Designing a nanobody against TRAF3-interacting protein 1

How can a binder cover greasy side chains without stranding the charges beside them? This site on TRAF3-interacting protein 1 from Neoptera poses that problem: its helices and loops mix leucine, valine and isoleucine with lysines and acidic residues.

The target sequence, possibly a single domain, is: MTDEVRPEVIKKTQDLLGKYFKKPPLTEKLLRKPPFRFLHDIITAIIKETGFLKGLFTDEELNSDNIKDKEGKLAFLTKLIDVVKLISGANLTVRASKIVSGQEPTKTNELLQAIGKALDKK

The starting nanobody is: QVQLQESGGGLVQAGGSLRLSCAASGSISSLYWLGWYRQAPGKQRELVAVIANGIPYYADSVKGRFTISRDNAKNTVYLQMDSLRPEDTAVYYCNAYRRSDPSRQYWGQGTQVTVSS

A model of the two together, with the target as the first chain:
Amino acid sequence: MTDEVRPEVIKKTQDLLGKYFKKPPLTEKLLRKPPFRFLHDIITAIIKETGFLKGLFTDEELNSDNIKDKEGKLAFLTKLIDVVKLISGANLTVRASKIVSGQEPTKTNELLQAIGKALDKK
Amino acid sequence: QVQLQESGGGLVQAGGSLRLSCAASGSISSLYWLGWYRQAPGKQRELVAVIANGIPYYADSVKGRFTISRDNAKNTVYLQMDSLRPEDTAVYYCNAYRRSDPSRQYWGQGTQVTVSS
């Protein structure tokens, strides 16, 4: 149970983010162990639907076909974490290496929740 | 290859101002990301301000007090820090990377800012 995401954490992520985009769907399965592609799709959707974070990522970074190896995923996620800390002020402990390996999904959900909270304030 | 060197740090009283400079050895016009991080003792390094694709962004803790700018002719990025507080005490680092290779980052060696009460 050390890596299991509690149902209330999943619900909170869905409530905070689900109102801002229709795709990707924020399913319980994906939020229990978020793959890189799912997280990338969320960021792309937020920029497209709200304009939030626009300009902080290059067009190259927003094309998932350009991010296929572990190094590229780590670079994208490290930047994302830094950007979310910047704009939300949240004290996030999530690490890019844990996200890529599918570990500590509760912390990945906390990252997503921080994005939703920052969107609520804009 | 881009080399970055910070200057302008020092000791200043609370309420004072400092202007940090980051001189680049190559043209900054090709750089997508030009940012300032800071790290206080015992804390994680945090992004304070960035010009990304020509647009400035600021952490909430410094918004309205700090101003990031760039001078392409001088290959220099500036951080104007006004209304300084003791919690702004940190080593400040300049950071940059190119649009074409965001995994390759360039870092300065850091400049100490100390704000006394």

All structures, and all verdicts on whether binding rises, falls or holds, are computed rather than measured. Numbering is sequential along each chain, with no antibody scheme, and residues are the nanobody's unless assigned to the target.

Initially, W33 in CDR1 rests on target K79 and V83, and framework L47 meets target L86. In CDR2, A52 and Y57 lie against target L56. Each mutant is compared with the best design so far, the parent sequence.

1. What follows from Y to D at position 32 in CDR1 and Y to I at position 57 in CDR2? A large predicted loss. In the parent sequence, Y32 grazes target F57 and K79, while Y57 hydrogen-bonds to the backbone of target K54. The mutant cannot be placed reliably, so its contacts are unknown.

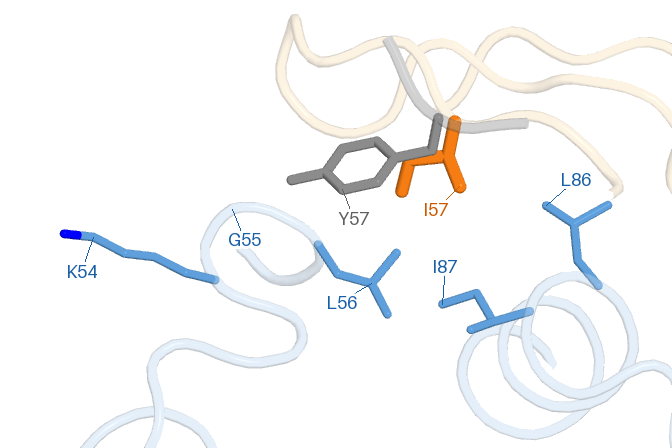
Y to I at position 57 near target K54, L56 and I87, with the old side chain gray, the new one orange and target residues blue. Here and below, any dashes link polar atoms that lie close in one sampled model; only those that persist from model to model count as bonds in the text.

2. What if the mutations are Y to F at both positions 32 and 57? The mutant ranks far lower, with no dependable binding geometry. Both rings survive but lose their hydroxyls, suggesting that at least one hydroxyl matters here.

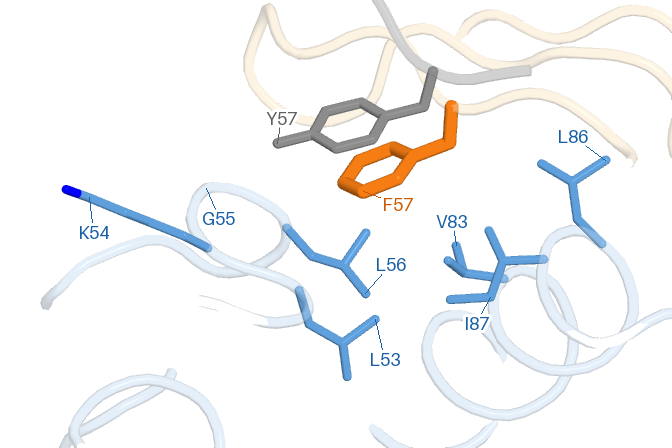
Y to F at position 57, beside target K54, L56 and V83.

3. How does I to T at position 55 in CDR2 fare? It ranks higher and becomes the parent sequence. I55 has no stable contact, whereas the smaller, polar threonine brushes target K54. The benefit may be indirect: W33 gains contact with target L56, L47 with target V83 and N53 with target G55, although Y57 leaves target L56.

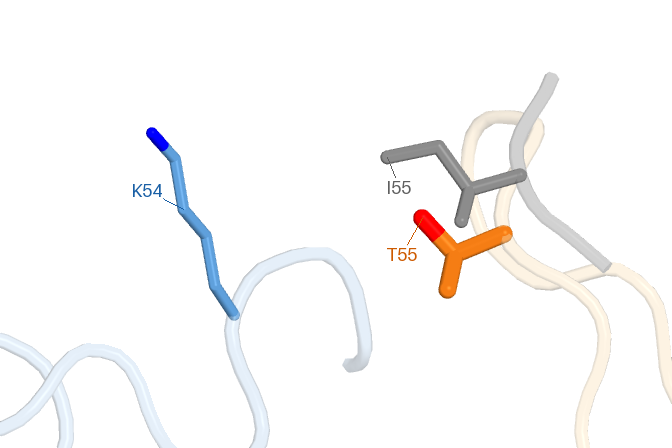
I to T at position 55, beside target K54.

4. What about Y to F at position 57 with R to S at position 99 in CDR3? The pair underperforms badly in silico. Position 57 trades its backbone hydrogen bond for packing on target L56 and V83, while position 99 stays peripheral. Y32 also loses its hold on target F57, E61 and K79, which may outweigh the new packing.

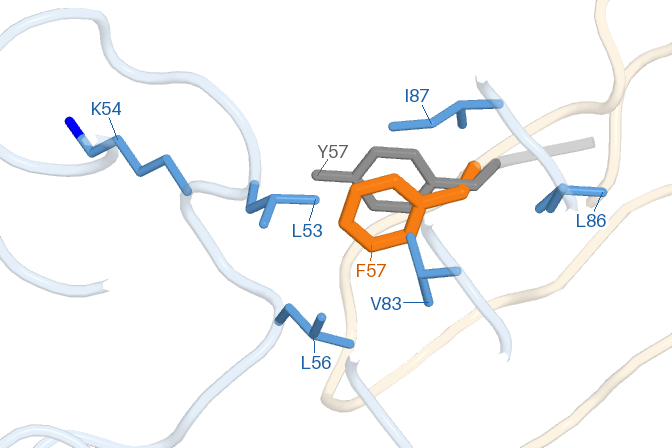
Y to F at position 57, among target L56, V83 and I87.

5. What does Y to S at position 97 in CDR3 do? It brings a large predicted loss. Tyrosine lies against target K79, which serine hardly reaches, and Y32 loses its packing on target F57. The ring plausibly supports the lysine's hydrocarbon stem.

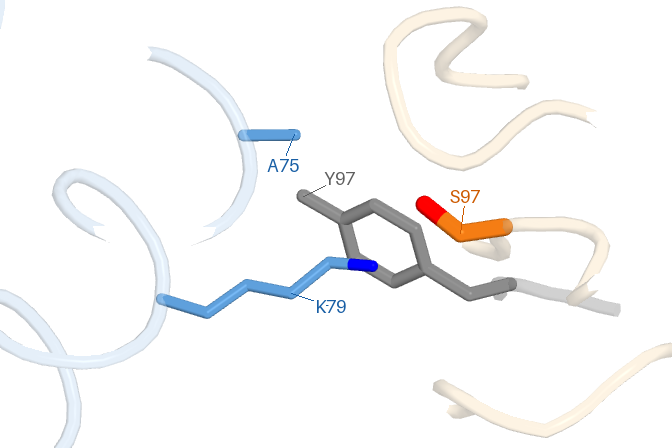
Y to S at position 97, near target A75 and K79.

6. How does CDR1 respond to Y to F at position 32 and W to E at position 33? The mutant ranks far lower and yields no trustworthy complex. In the parent sequence, Y32 hydrogen-bonds to target E61 and K79, and W33 covers target L56, K79 and V83. Removing the hydroxyl or placing a charge on that greasy patch could each be responsible.

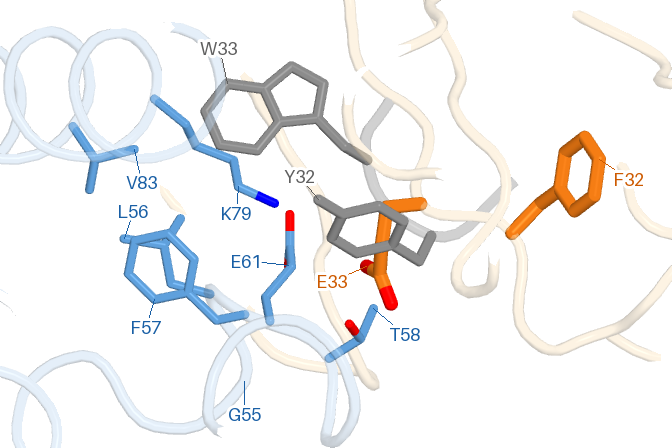
Y to F at position 32 and W to E at position 33, near target L56, E61, K79 and V83.

7. Suppose Y to D at position 32 accompanies Y to F at position 57? The result is a predicted loss, and the nanobody shifts. Its F57 spreads across target L53, L56, V83 and I87, but D32 keeps no steady contact. A new salt bridge from R99 to target E61 apparently cannot compensate.

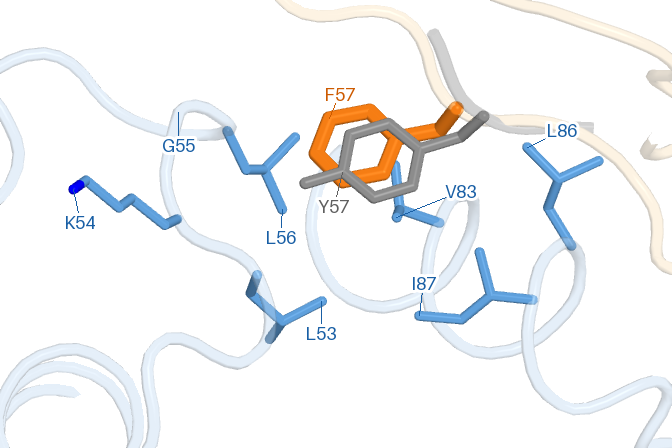
Y to F at position 57, among target L53, L56, V83 and I87.

8. What comes of Y to W at position 32 with A to G at position 59 in CDR2? The ranking falls steeply. Tryptophan still rests on target F57 and T58, but exchanges hydrogen bonds with target E61 and K79 for one to the backbone of target L56. Position 59 skims target L86 either way. Altered bonding or glycine's flexibility may be the cause.

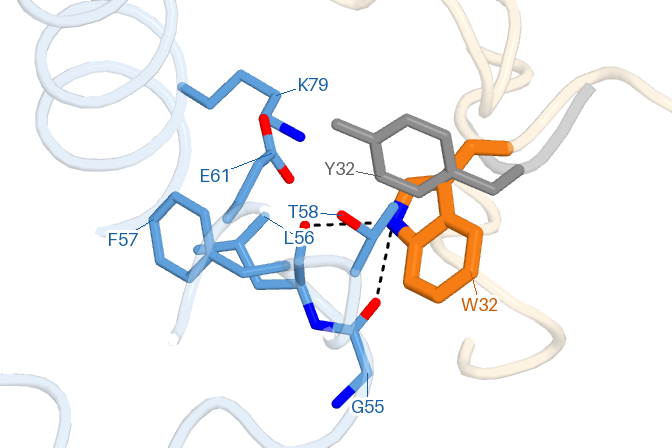
Y to W at position 32, near target L56, F57 and T58.

9. And Y to M at position 32 alone? This mutant ranks far lower, with no reliable placement. Flexible methionine presumably replaces neither the ring against target F57 and T58 nor the hydroxyl that reaches target E61 and K79.

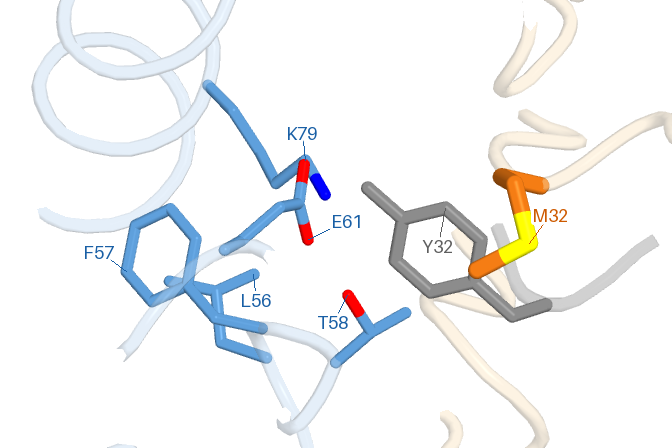
Y to M at position 32, near target F57, T58, E61 and K79.

10. How do Y to N at position 32 and Y to R at position 97 perform together? They underperform in silico. R97 forms a salt bridge with target D82 in place of tyrosine's packing on target K79. N32 gives up its predecessor's packing and hydrogen bonds, a cost the new charge pair may not cover.

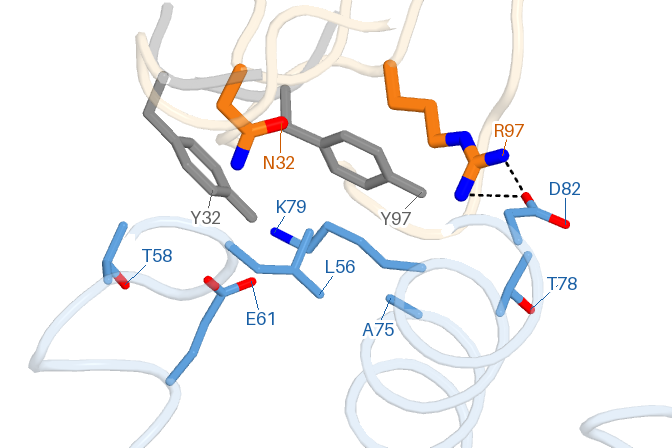
Y to N at position 32 and Y to R at position 97, near target T58, K79 and D82.

11. What does Y to N at position 32 do by itself? The predicted loss is large. Of tyrosine's contacts, the short amide keeps only target T58, and the P102 backbone loses its hydrogen bond to target K79. Mutant 10 suffers less, so R97 seems to help alongside N32.

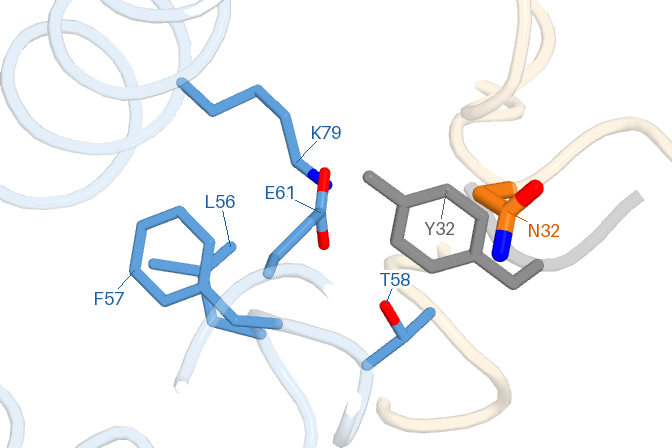
Y to N at position 32, near target F57, T58 and K79.

12. What happens with Y to N at position 57 and P to G at position 102 in CDR3? The mutant ranks lower. N57 loses the bond to target K54 and only grazes target L86 and I87. G102 loses proline's packing on target E61 and its backbone bond to target K79, perhaps because the loop loosens. Either mutation could contribute.

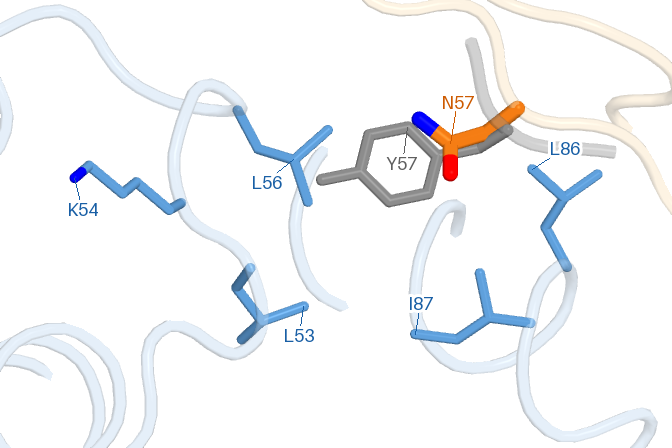
Y to N at position 57, near target K54, L86 and I87.

13. Where does Y to H at position 58 in CDR2 rank? Far lower, and its bound arrangement is uncertain. Y58 makes only glancing contact with target L86, so the contacts do not explain this result.

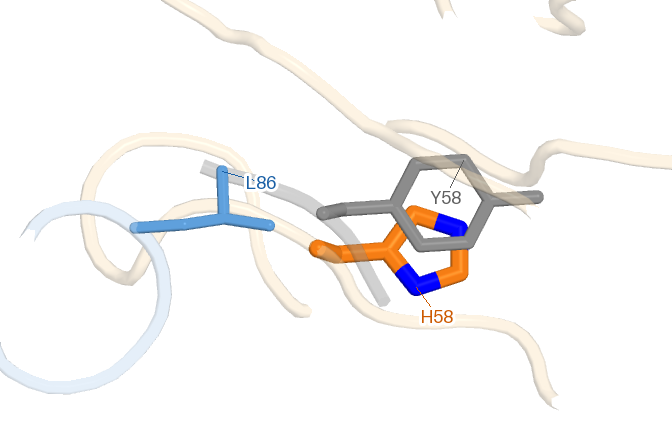
Y to H at position 58, beside target L86.

14. What about Y to R at position 58 with A to R at position 59? A large predicted gain makes this the parent sequence. R58 stays marginal, while R59 settles against target L86, which alanine scarcely reached, probably using its long hydrocarbon stem. Y57 gains contact with target V83, though Y32 loses its bond to target E61. Neither arginine is tested alone.

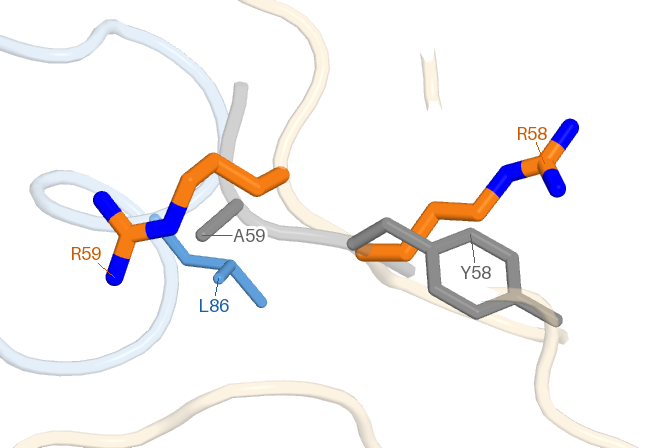
Y to R at position 58 and A to R at position 59, beside target L86.

15. How do Y to F at position 57 and R to S at position 99 fare on this parent sequence? They outperform it in silico and are carried forward. The nanobody's F57 gives up backbone bonds to target L53 and K54, but adds target L56 to its hydrophobic partners. S99 largely withdraws from target T58. Unlike in mutant 4, Y32 keeps its contacts, so the arginines may change how the same pair is accommodated.

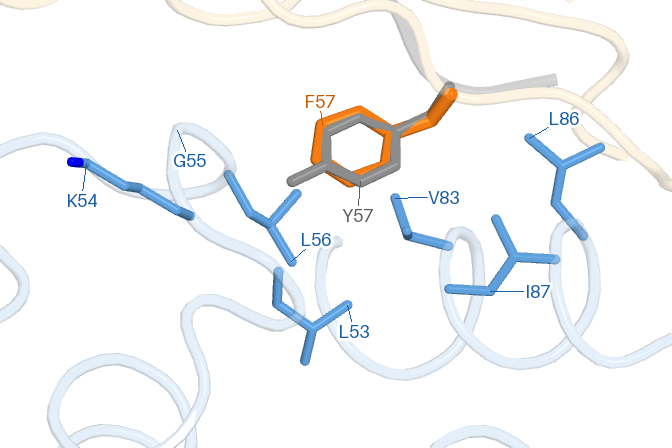
Y to F at position 57, among target L53, L56, V83 and I87.

16. What results from W to I at position 33 and P to T at position 102? The mutant ranks far lower and sits differently. I33 loses tryptophan's contacts with target L56, K79 and V83, while T102 meets target A75 instead of E61 and K79. Y32 also releases target K79, suggesting that the cluster around this lysine unravels.

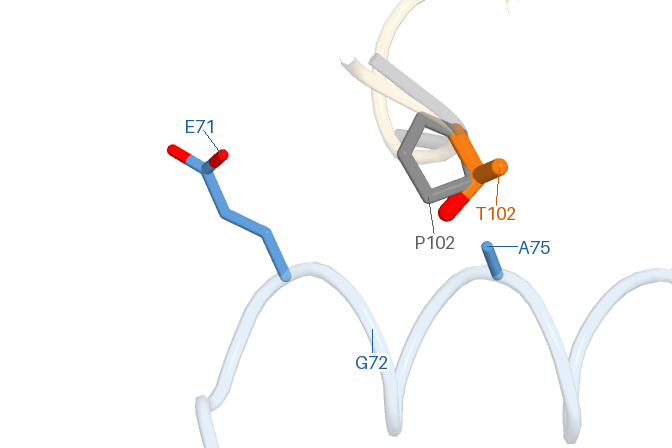
P to T at position 102 near target E71, G72 and A75, with the old binder laid onto the new pose.

17. Suppose Y to N at position 32 comes with S to I at position 103 in CDR3? A large predicted loss follows. Isoleucine turns a light touch on target E71 into packing, but N32 loses target F57 and K79 and hardly reaches target T58. Given mutant 11, position 32 is the likelier cause.

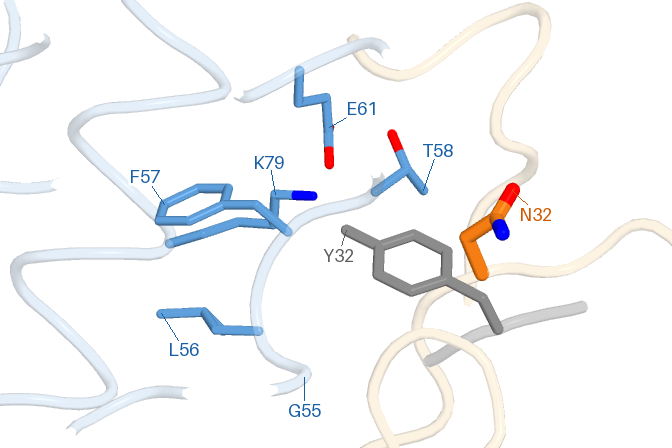
Y to N at position 32, near target F57, T58 and K79.

18. How does Y to L at position 97 compare? It underperforms sharply in silico. Leucine still lies against target K79, but the P102 backbone no longer bonds to that lysine. Tyrosine's shape may help organize CDR3 in a way leucine's does not.

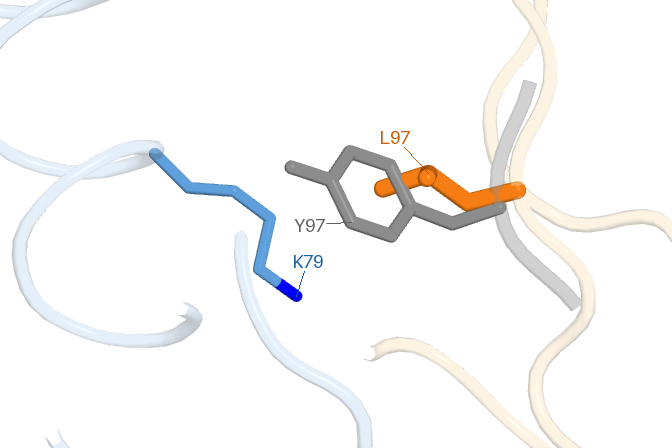
Y to L at position 97, beside target K79.

The best design is mutant 15, which carries T55, F57, R58, R59 and S99. It ranks far higher than the start and has a confidently predicted interface.

Its sequence is: QVQLQESGGGLVQAGGSLRLSCAASGSISSLYWLGWYRQAPGKQRELVAVIANGTPFRRDSVKGRFTISRDNAKNTVYLQMDSLRPEDTAVYYCNAYRSSDPSRQYWGQGTQVTVSS

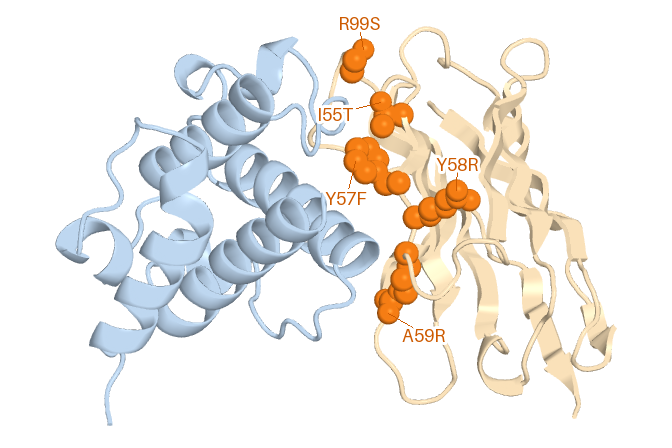
The final complex, with the target pale blue, the nanobody pale orange and side chains that differ from the start as orange spheres.

The predictions favor a binder that surrounds target K79. Y32 offers it a hydrogen bond while resting on target F57 and T58, W33 spans it and target L56 and V83, Y97 lies alongside it, and P102 adds a backbone bond. Nearby, Y37 hydrogen-bonds to target D82, N53 bonds to the target loop's backbone, and L47 covers target V83 and L86.

For the hydrophobic patch of target L53, L56, V83 and I87, the predictions favor an aromatic ring at position 57, with phenylalanine preferred only in company with R58, R59 and S99. They also favor small, polar threonine over isoleucine at position 55. They argue against replacing Y32 or Y97, against histidine at position 58 and, from paired mutations only, against removing W33 or P102. A new salt bridge or peripheral contact is not expected to repay disruption of this core.